A tryptophan on a beta strand is the most distinctive residue at this site on ferrous iron transport protein A, a bacterial protein. Nearby lie a phenylalanine, a short loop and an acidic stretch of helix. The binder is an antibody Fv. Every structure and binding effect described here is computed, not measured.

Target: MVLPLSHMNPGESARIVWIASDPGFKQHLNNLGVCPQEILTCIQNSPRHSMSAYHIRSLTIALRRESANEIFAEILSSRPN

Starting design: VH: EVQLQESGPSLVKPSQTLSLTCSVTGDSITSGFSSWIRKFPGNKLEYMGYIGRSGSTNYHPSLKSRISITRDTSKNQYYLQLNSVTTEDTATYYCARGWLEYWGQGTSVTVSS VL: DIVLTQSPATLSVTPGDSVSLSCRASQSVSELLHWYQQKSHESPRLLIKYATLLDSGIPSRFSGSGSGTDFTLSINSVETEDFGMYFCQQFFSDVYTFGGGTKLEIK

Folding the sequences together gives this model.
Amino acid sequence: MVLPLSHMNPGESARIVWIASDPGFKQHLNNLGVCPQEILTCIQNSPRHSMSAYHIRSLTIALRRESANEIFAEILSSRPN
Amino acid sequence: EVQLQESGPSLVKPSQTLSLTCSVTGDSITSGFSSWIRKFPGNKLEYMGYIGRSGSTNYHPSLKSRISITRDTSKNQYYLQLNSVTTEDTATYYCARGWLEYWGQGTSVTVSS
Amino acid sequence: DIVLTQSPATLSVTPGDSVSLSCRASQSVSELLHWYQQKSHESPRLLIKYATLLDSGIPSRFSGSGSGTDFTLSINSVETEDFGMYFCQQFFSDVYTFGGGTKLEIK
Repeated sequence: MVLPLSHMNPGESARIVWIASDPGFKQHLNNLGVCPQEILTCIQNSPRHSMSAYHIRSLTIALRRESANEIFAEILSSRPN
Repeated sequence: EVQLQESGPSLVKPSQTLSLTCSVTGDSITSGFSSWIRKFPGNKLEYMGYIGRSGSTNYHPSLKSRISITRDTSKNQYYLQLNSVTTEDTATYYCARGWLEYWGQGTSVTVSS
Repeated sequence: DIVLTQSPATLSVTPGDSVSLSCRASQSVSELLHWYQQKSHESPRLLIKYATLLDSGIPSRFSGSGSGTDFTLSINSVETEDFGMYFCQQFFSDVYTFGGGTKLEIK
């Protein structure tokens, strides 16, 4: 299942498939190491769901929901079926 | 509830610039993509381009030389300019937002002398 | 550009029939494909998101399937309000494209 990062619950992991952000934000995400095929884990959603924290590689990053809505990832189970 | 409404002329002469406005209520235009799409006679849809959250634009390559999409965030409006129109630009023009979940009613534009 | 080819171009059916509409992409679009319905004199209406997810308020007789290059919209027991145009649309590339459409009409 491929969904926006904004649909992730804490503890879920996903592999980035496509970043549909406009060129300005796509460049910013690339600078953070947020790229297709990278795996990230949702750590926490803010109480109002306006921000979410993700673990990617050795970093923790925060994304606004608007940015998370534009990053598409395949949700990983503990064992993909 | 997000609502979109196109406005502008219904008739434009060849070689002139087509200018349309999309007025958005119920959501900020800085929260997602703001797109223009057109439907030709014969029911063919063409995605023309967008202005993204950062203000960066992306245009269909066939239109890149003559299209401009801009916005005014204080009015919550975004705009289409299409230069040097021909009769082949006759279409119904739609504004749409996000992953095209929200569409305006469409506005019919005829290019004719 | 990623070309989306919809087939058939026209599908004539009687209310109550079940139908499937095809959309084939010239290269993989993963699951980043939406389905739209457009009735005469109306704006397009989103039906299916991300290939398989029903949009809010869409009747359960609609379903989507597929991934990669081959996608199907299915309507189980067509109703009279379902006649109209159906389009697929991809956003996996920098240039978003629509399919040519399938017209669903009454027999």

Numbering runs sequentially along each chain. Antibody residues are marked heavy or light, and all others belong to the target. Each design mutates the current lead, initially the starting design.

How does light phenylalanine 91 to glycine affect affinity? This CDR-L3 residue rests its ring on Phe72 and hydrogen bonds to Trp18 through its backbone.

Result: Predicted to be strongly detrimental. No reliable binding pose emerges. Glycine probably leaves a hydrophobic gap and loosens the loop.

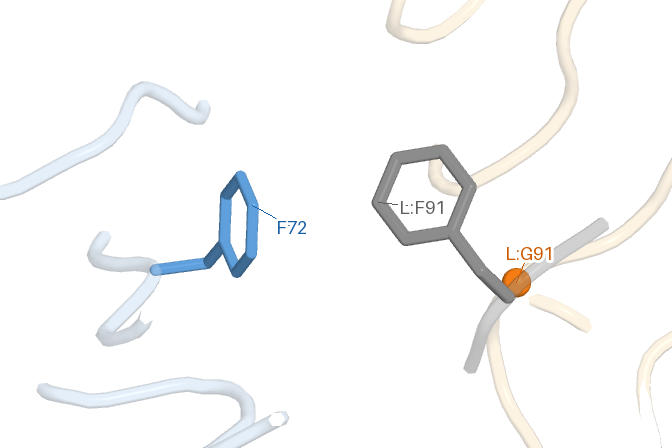
Light phenylalanine 91 to glycine near Phe72, overlaid on the earlier pose, with the old side chain gray, the new residue orange and the target blue. Throughout, dashed lines are the polar contacts of just the one model drawn; some don't hold up in repeat predictions, and the text doesn't count them.

With heavy arginine 53 to threonine, does the antibody hold its target better or worse? From CDR-H2, the arginine forms a salt bridge with Glu70, hydrogen bonds to Ser67 and lies against Phe25 and Glu66. Its backbone bonds to Asp22.

Result: Far worse, by prediction. The antibody cannot be placed with confidence. Threonine likely lacks the reach and charge for this acidic patch.

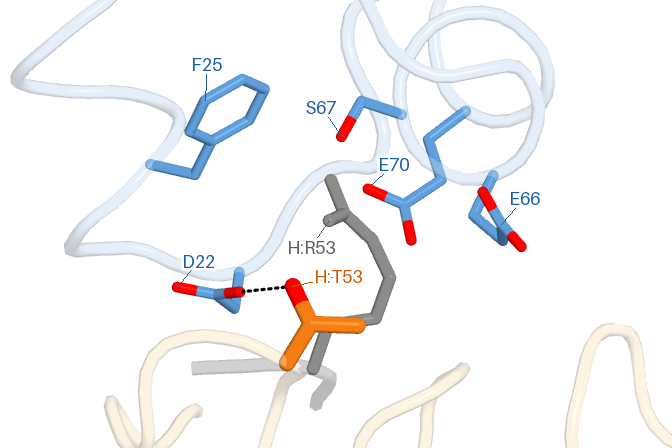
Heavy arginine 53 to threonine, with Asp22, Phe25, Glu66, Ser67 and Glu70.

Would light glutamate 31 to valine give the target a stronger partner? This CDR-L1 glutamate touches Met1 and Val2 and hydrogen bonds to the Val2 backbone.

Result: No, a weaker one is predicted. The pose becomes uncertain. Valine might seem suited to these greasy neighbours, but its side chain cannot hydrogen bond, which may be the cost.

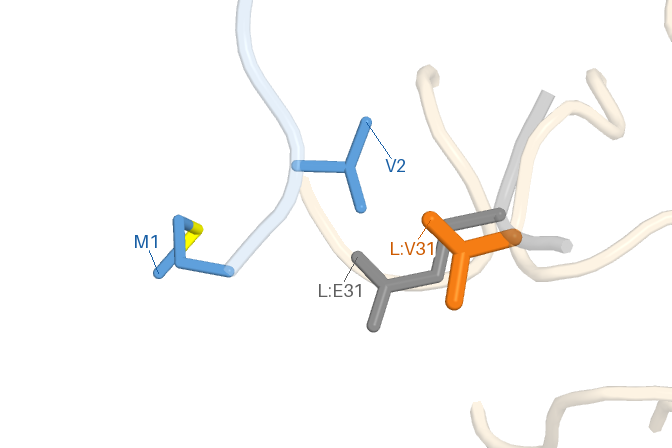
Light glutamate 31 to valine, beside Met1 and Val2.

What is the effect of light serine 30 to valine? The serine, also in CDR-L1, only grazes Val2 and Val17.

Result: Highly detrimental in the model, with no dependable pose. Such faint contacts do not explain the loss, though a branched side chain could disturb the loop.

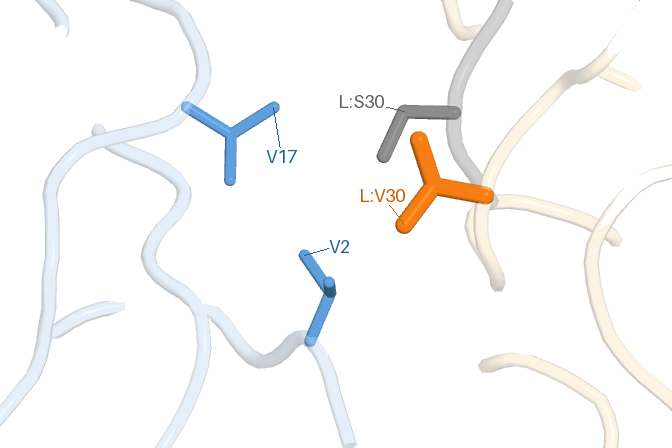
Light serine 30 to valine, near Val2 and Val17.

Is binding better or worse after heavy tryptophan 99 to glutamate? This CDR-H3 residue covers Ala20, Glu70 and Phe72 and hydrogen bonds to the Asn69 backbone.

Result: Predicted binding is much worse, and no convincing complex forms. Losing a broad ring and bringing negative charge toward Glu70 could both hurt.

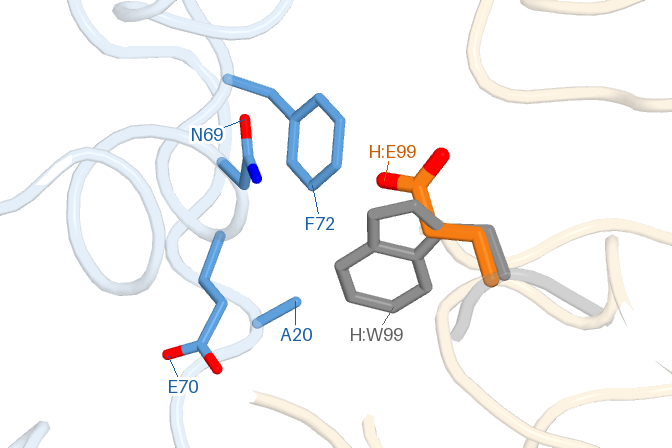
Heavy tryptophan 99 to glutamate, with Ala20, Asn69, Glu70 and Phe72.

Does heavy arginine 53 to tyrosine make a stronger partner? This is again the arginine that pairs with Glu70 and bonds to Ser67.

Result: No, a far weaker one is expected, again without a trustworthy pose. Neither a small nor a large neutral replacement serves, suggesting that the long, positive side chain matters.

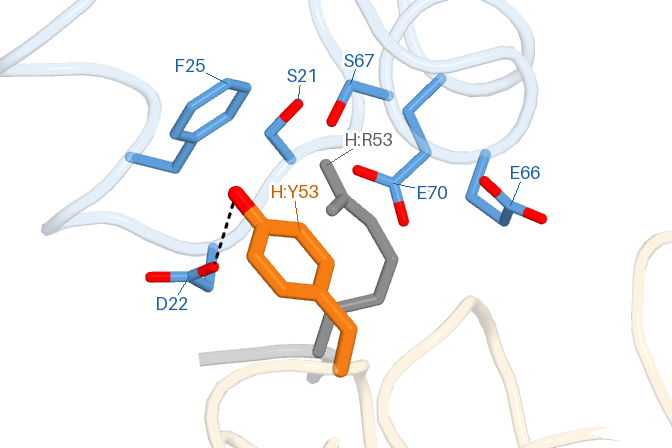
Heavy arginine 53 to tyrosine, with Asp22, Phe25, Ser67 and Glu70 among the surrounding residues.

Is heavy phenylalanine 33 to tyrosine enhancing, neutral or detrimental? The CDR-H1 ring sits against the loop of Ala20, Ser21 and Asp22.

Result: Detrimental, as computed. Tyrosine hydrogen bonds to the Ala20 backbone and touches Ala20 and Glu70, but leaves Ser21 and Asp22. The longer side chain may fit the loop less well.

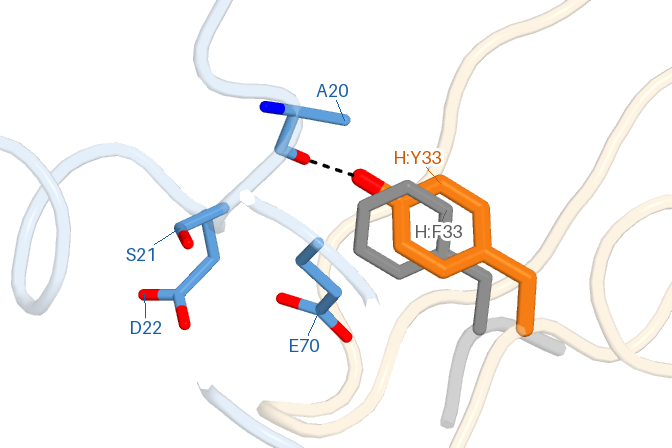
Heavy phenylalanine 33 to tyrosine, with Ala20, Ser21, Asp22 and Glu70.

Does light phenylalanine 91 to valine help or hurt? The original ring meets Phe72, while its backbone bonds to Trp18.

Result: It is predicted to hurt badly, leaving the pose unresolved. Taken with glycine, this suggests that a small hydrophobic group cannot stand in for the ring.

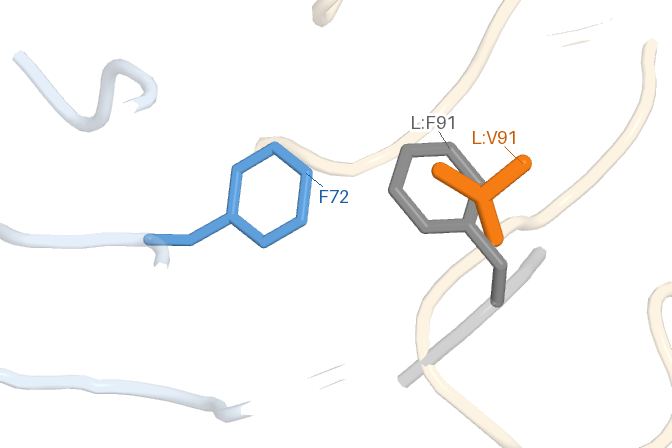
Light phenylalanine 91 to valine, facing Phe72.

Could heavy phenylalanine 33 to leucine yield a stronger partner? The phenylalanine lies along Ala20, Ser21 and Asp22.

Result: No, the model gives a weaker one. Leucine loses the loop and merely brushes Glu70, perhaps because it lacks a flat face.

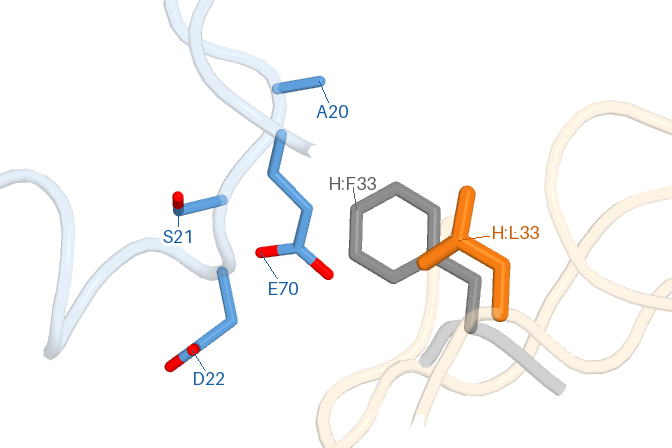
Heavy phenylalanine 33 to leucine, with Ala20, Ser21, Asp22 and Glu70.

How does light phenylalanine 92 to leucine affect affinity? This CDR-L3 ring leans on Trp18.

Result: The predicted effect is detrimental. Leucine still touches Trp18, and its backbone gains a hydrogen bond to it. The contacts alone do not explain the drop, though an aromatic neighbour may suit tryptophan better.

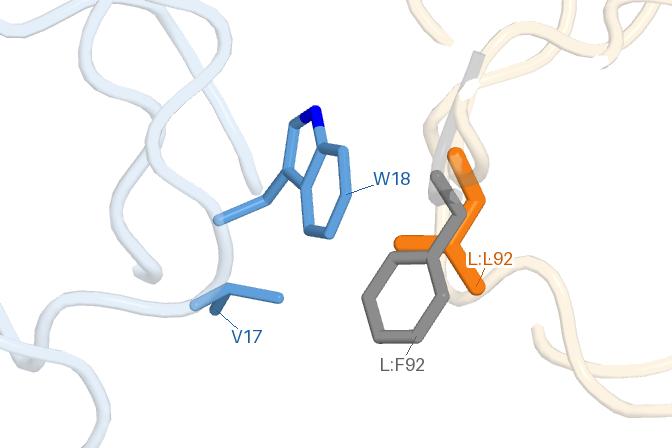
Light phenylalanine 92 to leucine, beside Val17 and Trp18.

Does the antibody bind better or worse with heavy phenylalanine 33 to histidine? The ring being replaced contacts Ala20, Ser21 and Asp22.

Result: Better, by prediction, and this becomes the current lead. Histidine hydrogen bonds to the Ala20 backbone and stays against Ser21. Tyrosine makes that bond too, so the advantage probably lies in a compact ring that can bond while staying close to Ser21.

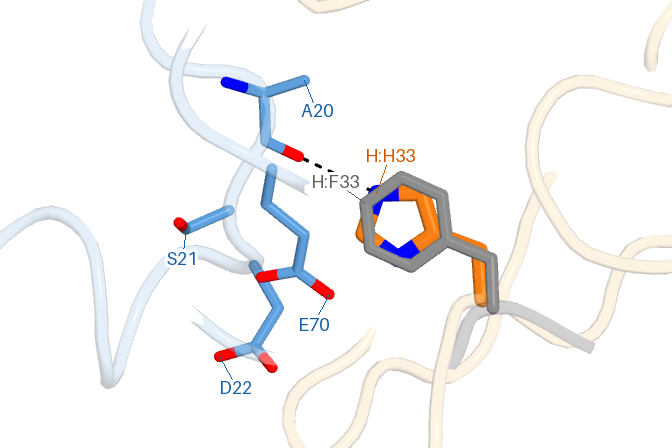
Heavy phenylalanine 33 to histidine, with Ala20, Ser21, Asp22 and Glu70.

With heavy His33 in place, would heavy tyrosine 50 to glycine make a stronger partner? This CDR-H2 tyrosine rests against Asp22.

Result: No, a much weaker one is predicted. Glycine holds no lasting contact. Heavy Ser54 gains packing against Asp22, but heavy His33 lets go of Ala20 and Ser21, and heavy Arg53 leaves Phe25. The tyrosine seems to brace its neighbours.

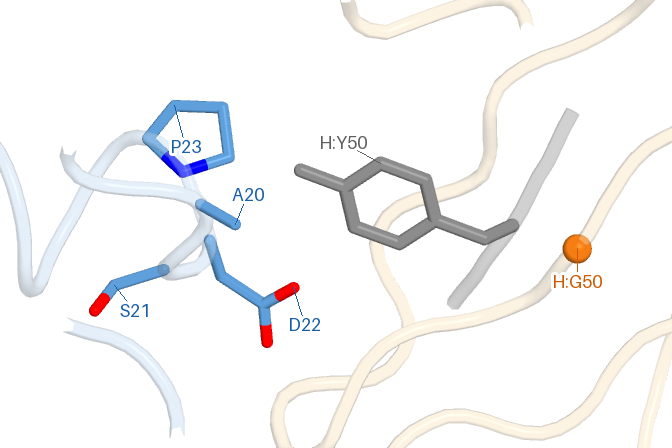
Heavy tyrosine 50 to glycine, near the stretch from Ala20 to Pro23.

What does heavy serine 54 to arginine do to affinity? This CDR-H2 serine touches Phe25 and hydrogen bonds to Asp22 through both backbone and side chain.

Result: Roughly neutral in the model, so the lead stays. Arginine forms salt bridges with Asp22 and Glu70, bonds to Ser67 and still touches Phe25. However, heavy Arg53 loses Phe25 and its backbone bond to Asp22, and heavy His33 loses Ser21. Gains and losses appear to cancel.

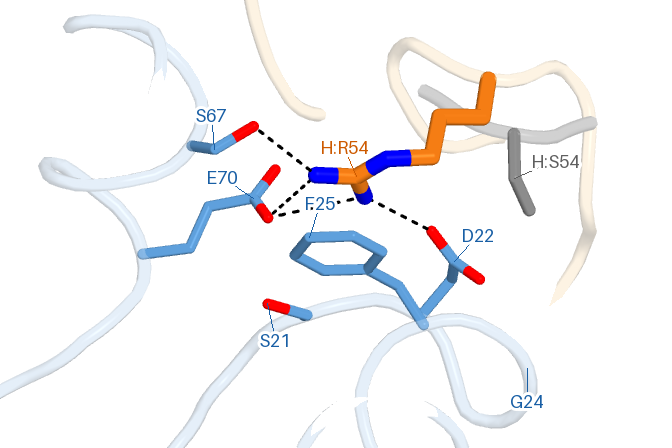
Heavy serine 54 to arginine, with Asp22, Phe25, Ser67 and Glu70 among the surrounding residues.

Is binding better or worse with heavy glutamate 101 to glutamine? This CDR-H3 residue has no persistent contact with the target.

Result: Predicted binding is better, and the mutation joins heavy His33 in the current lead. Glutamine makes no steady contact either, so contacts cannot explain the gain. Removing a negative charge may ease the approach to an acidic site.

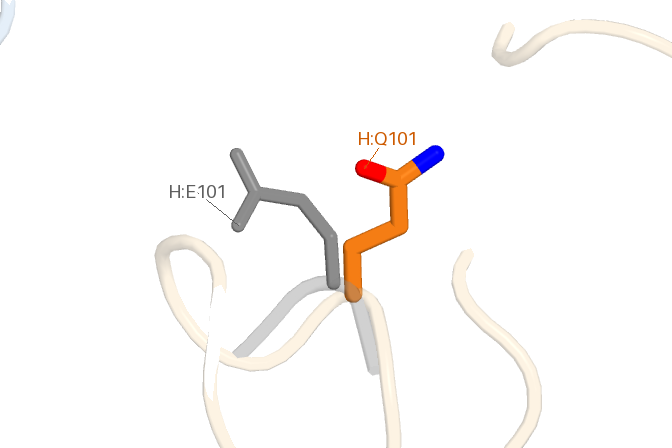
Heavy glutamate 101 to glutamine, with no target residue close enough to draw.

Does light tyrosine 96 to alanine give a stronger partner? The CDR-L3 tyrosine just skims Ala20.

Result: No, a far weaker one is expected, with no credible pose. That slight contact hardly accounts for it. This position typically lies where the heavy and light chains meet, so the ring may support the binding surface.

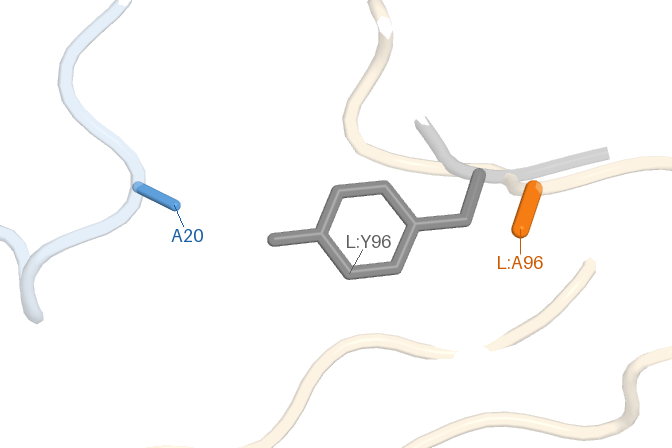
Light tyrosine 96 to alanine, near Ala20.

Is light leucine 32 to tryptophan enhancing, neutral or detrimental? This CDR-L1 leucine nestles against Trp18 and Phe72.

Result: Strongly detrimental, as computed. The tryptophan keeps Phe72 but trades Trp18 for Val2. Light Phe91 gains packing on Trp18, and light Phe92 a backbone bond to it. Heavy Ser56 swaps its packing on Asp22 and Pro23 for a bond to Asp22, and light Glu31 loses Met1. The bulky ring probably shifts the whole fit.

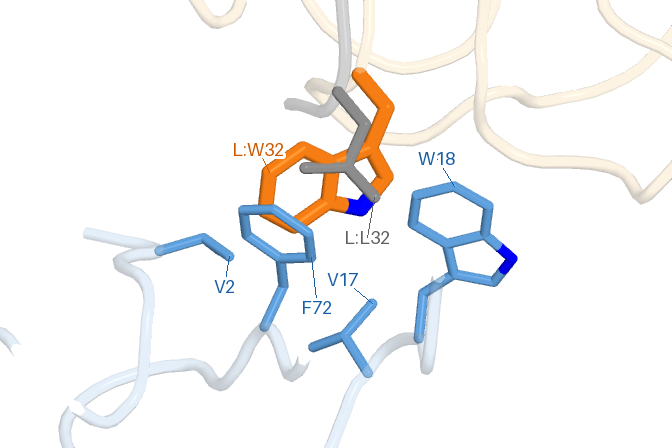
Light leucine 32 to tryptophan, with Val2, Val17, Trp18 and Phe72.

The best design overall carries heavy phenylalanine 33 to histidine and heavy glutamate 101 to glutamine. It is predicted to bind far better than the starting design, with moderate confidence in the modelled interface.

Final design: VH: EVQLQESGPSLVKPSQTLSLTCSVTGDSITSGHSSWIRKFPGNKLEYMGYIGRSGSTNYHPSLKSRISITRDTSKNQYYLQLNSVTTEDTATYYCARGWLQYWGQGTSVTVSS VL: DIVLTQSPATLSVTPGDSVSLSCRASQSVSELLHWYQQKSHESPRLLIKYATLLDSGIPSRFSGSGSGTDFTLSINSVETEDFGMYFCQQFFSDVYTFGGGTKLEIK

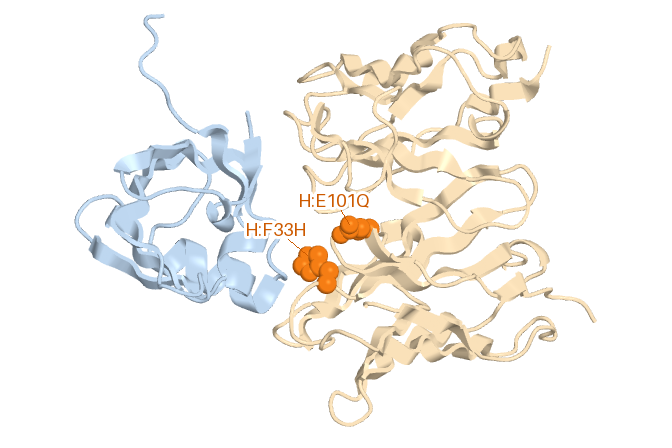
The final complex, with the target pale blue, the antibody pale orange and the mutated side chains as orange spheres.

So what does this target want? Around Trp18 and Phe72, the predictions favor aromatic rings at light 91, light 92 and heavy 99, with a modestly sized leucine at light 32. At the loop from Ala20 to Asp22, they favor a compact, hydrogen-bonding ring at heavy 33, supported by heavy Tyr50. Ser67 and Glu70 call for a long, positive side chain at heavy 53, and the Val2 backbone for a polar partner such as light Glu31. Neutral glutamine is preferred to glutamate at heavy 101.

The predictions argue against swapping these rings for glycine or aliphatic side chains, crowding light 32, or putting an acid at heavy 99. They also favor keeping light Ser30 and light Tyr96, however little those touch the target, and show no gain from salt bridges at heavy 54 that come at the cost of neighbouring contacts.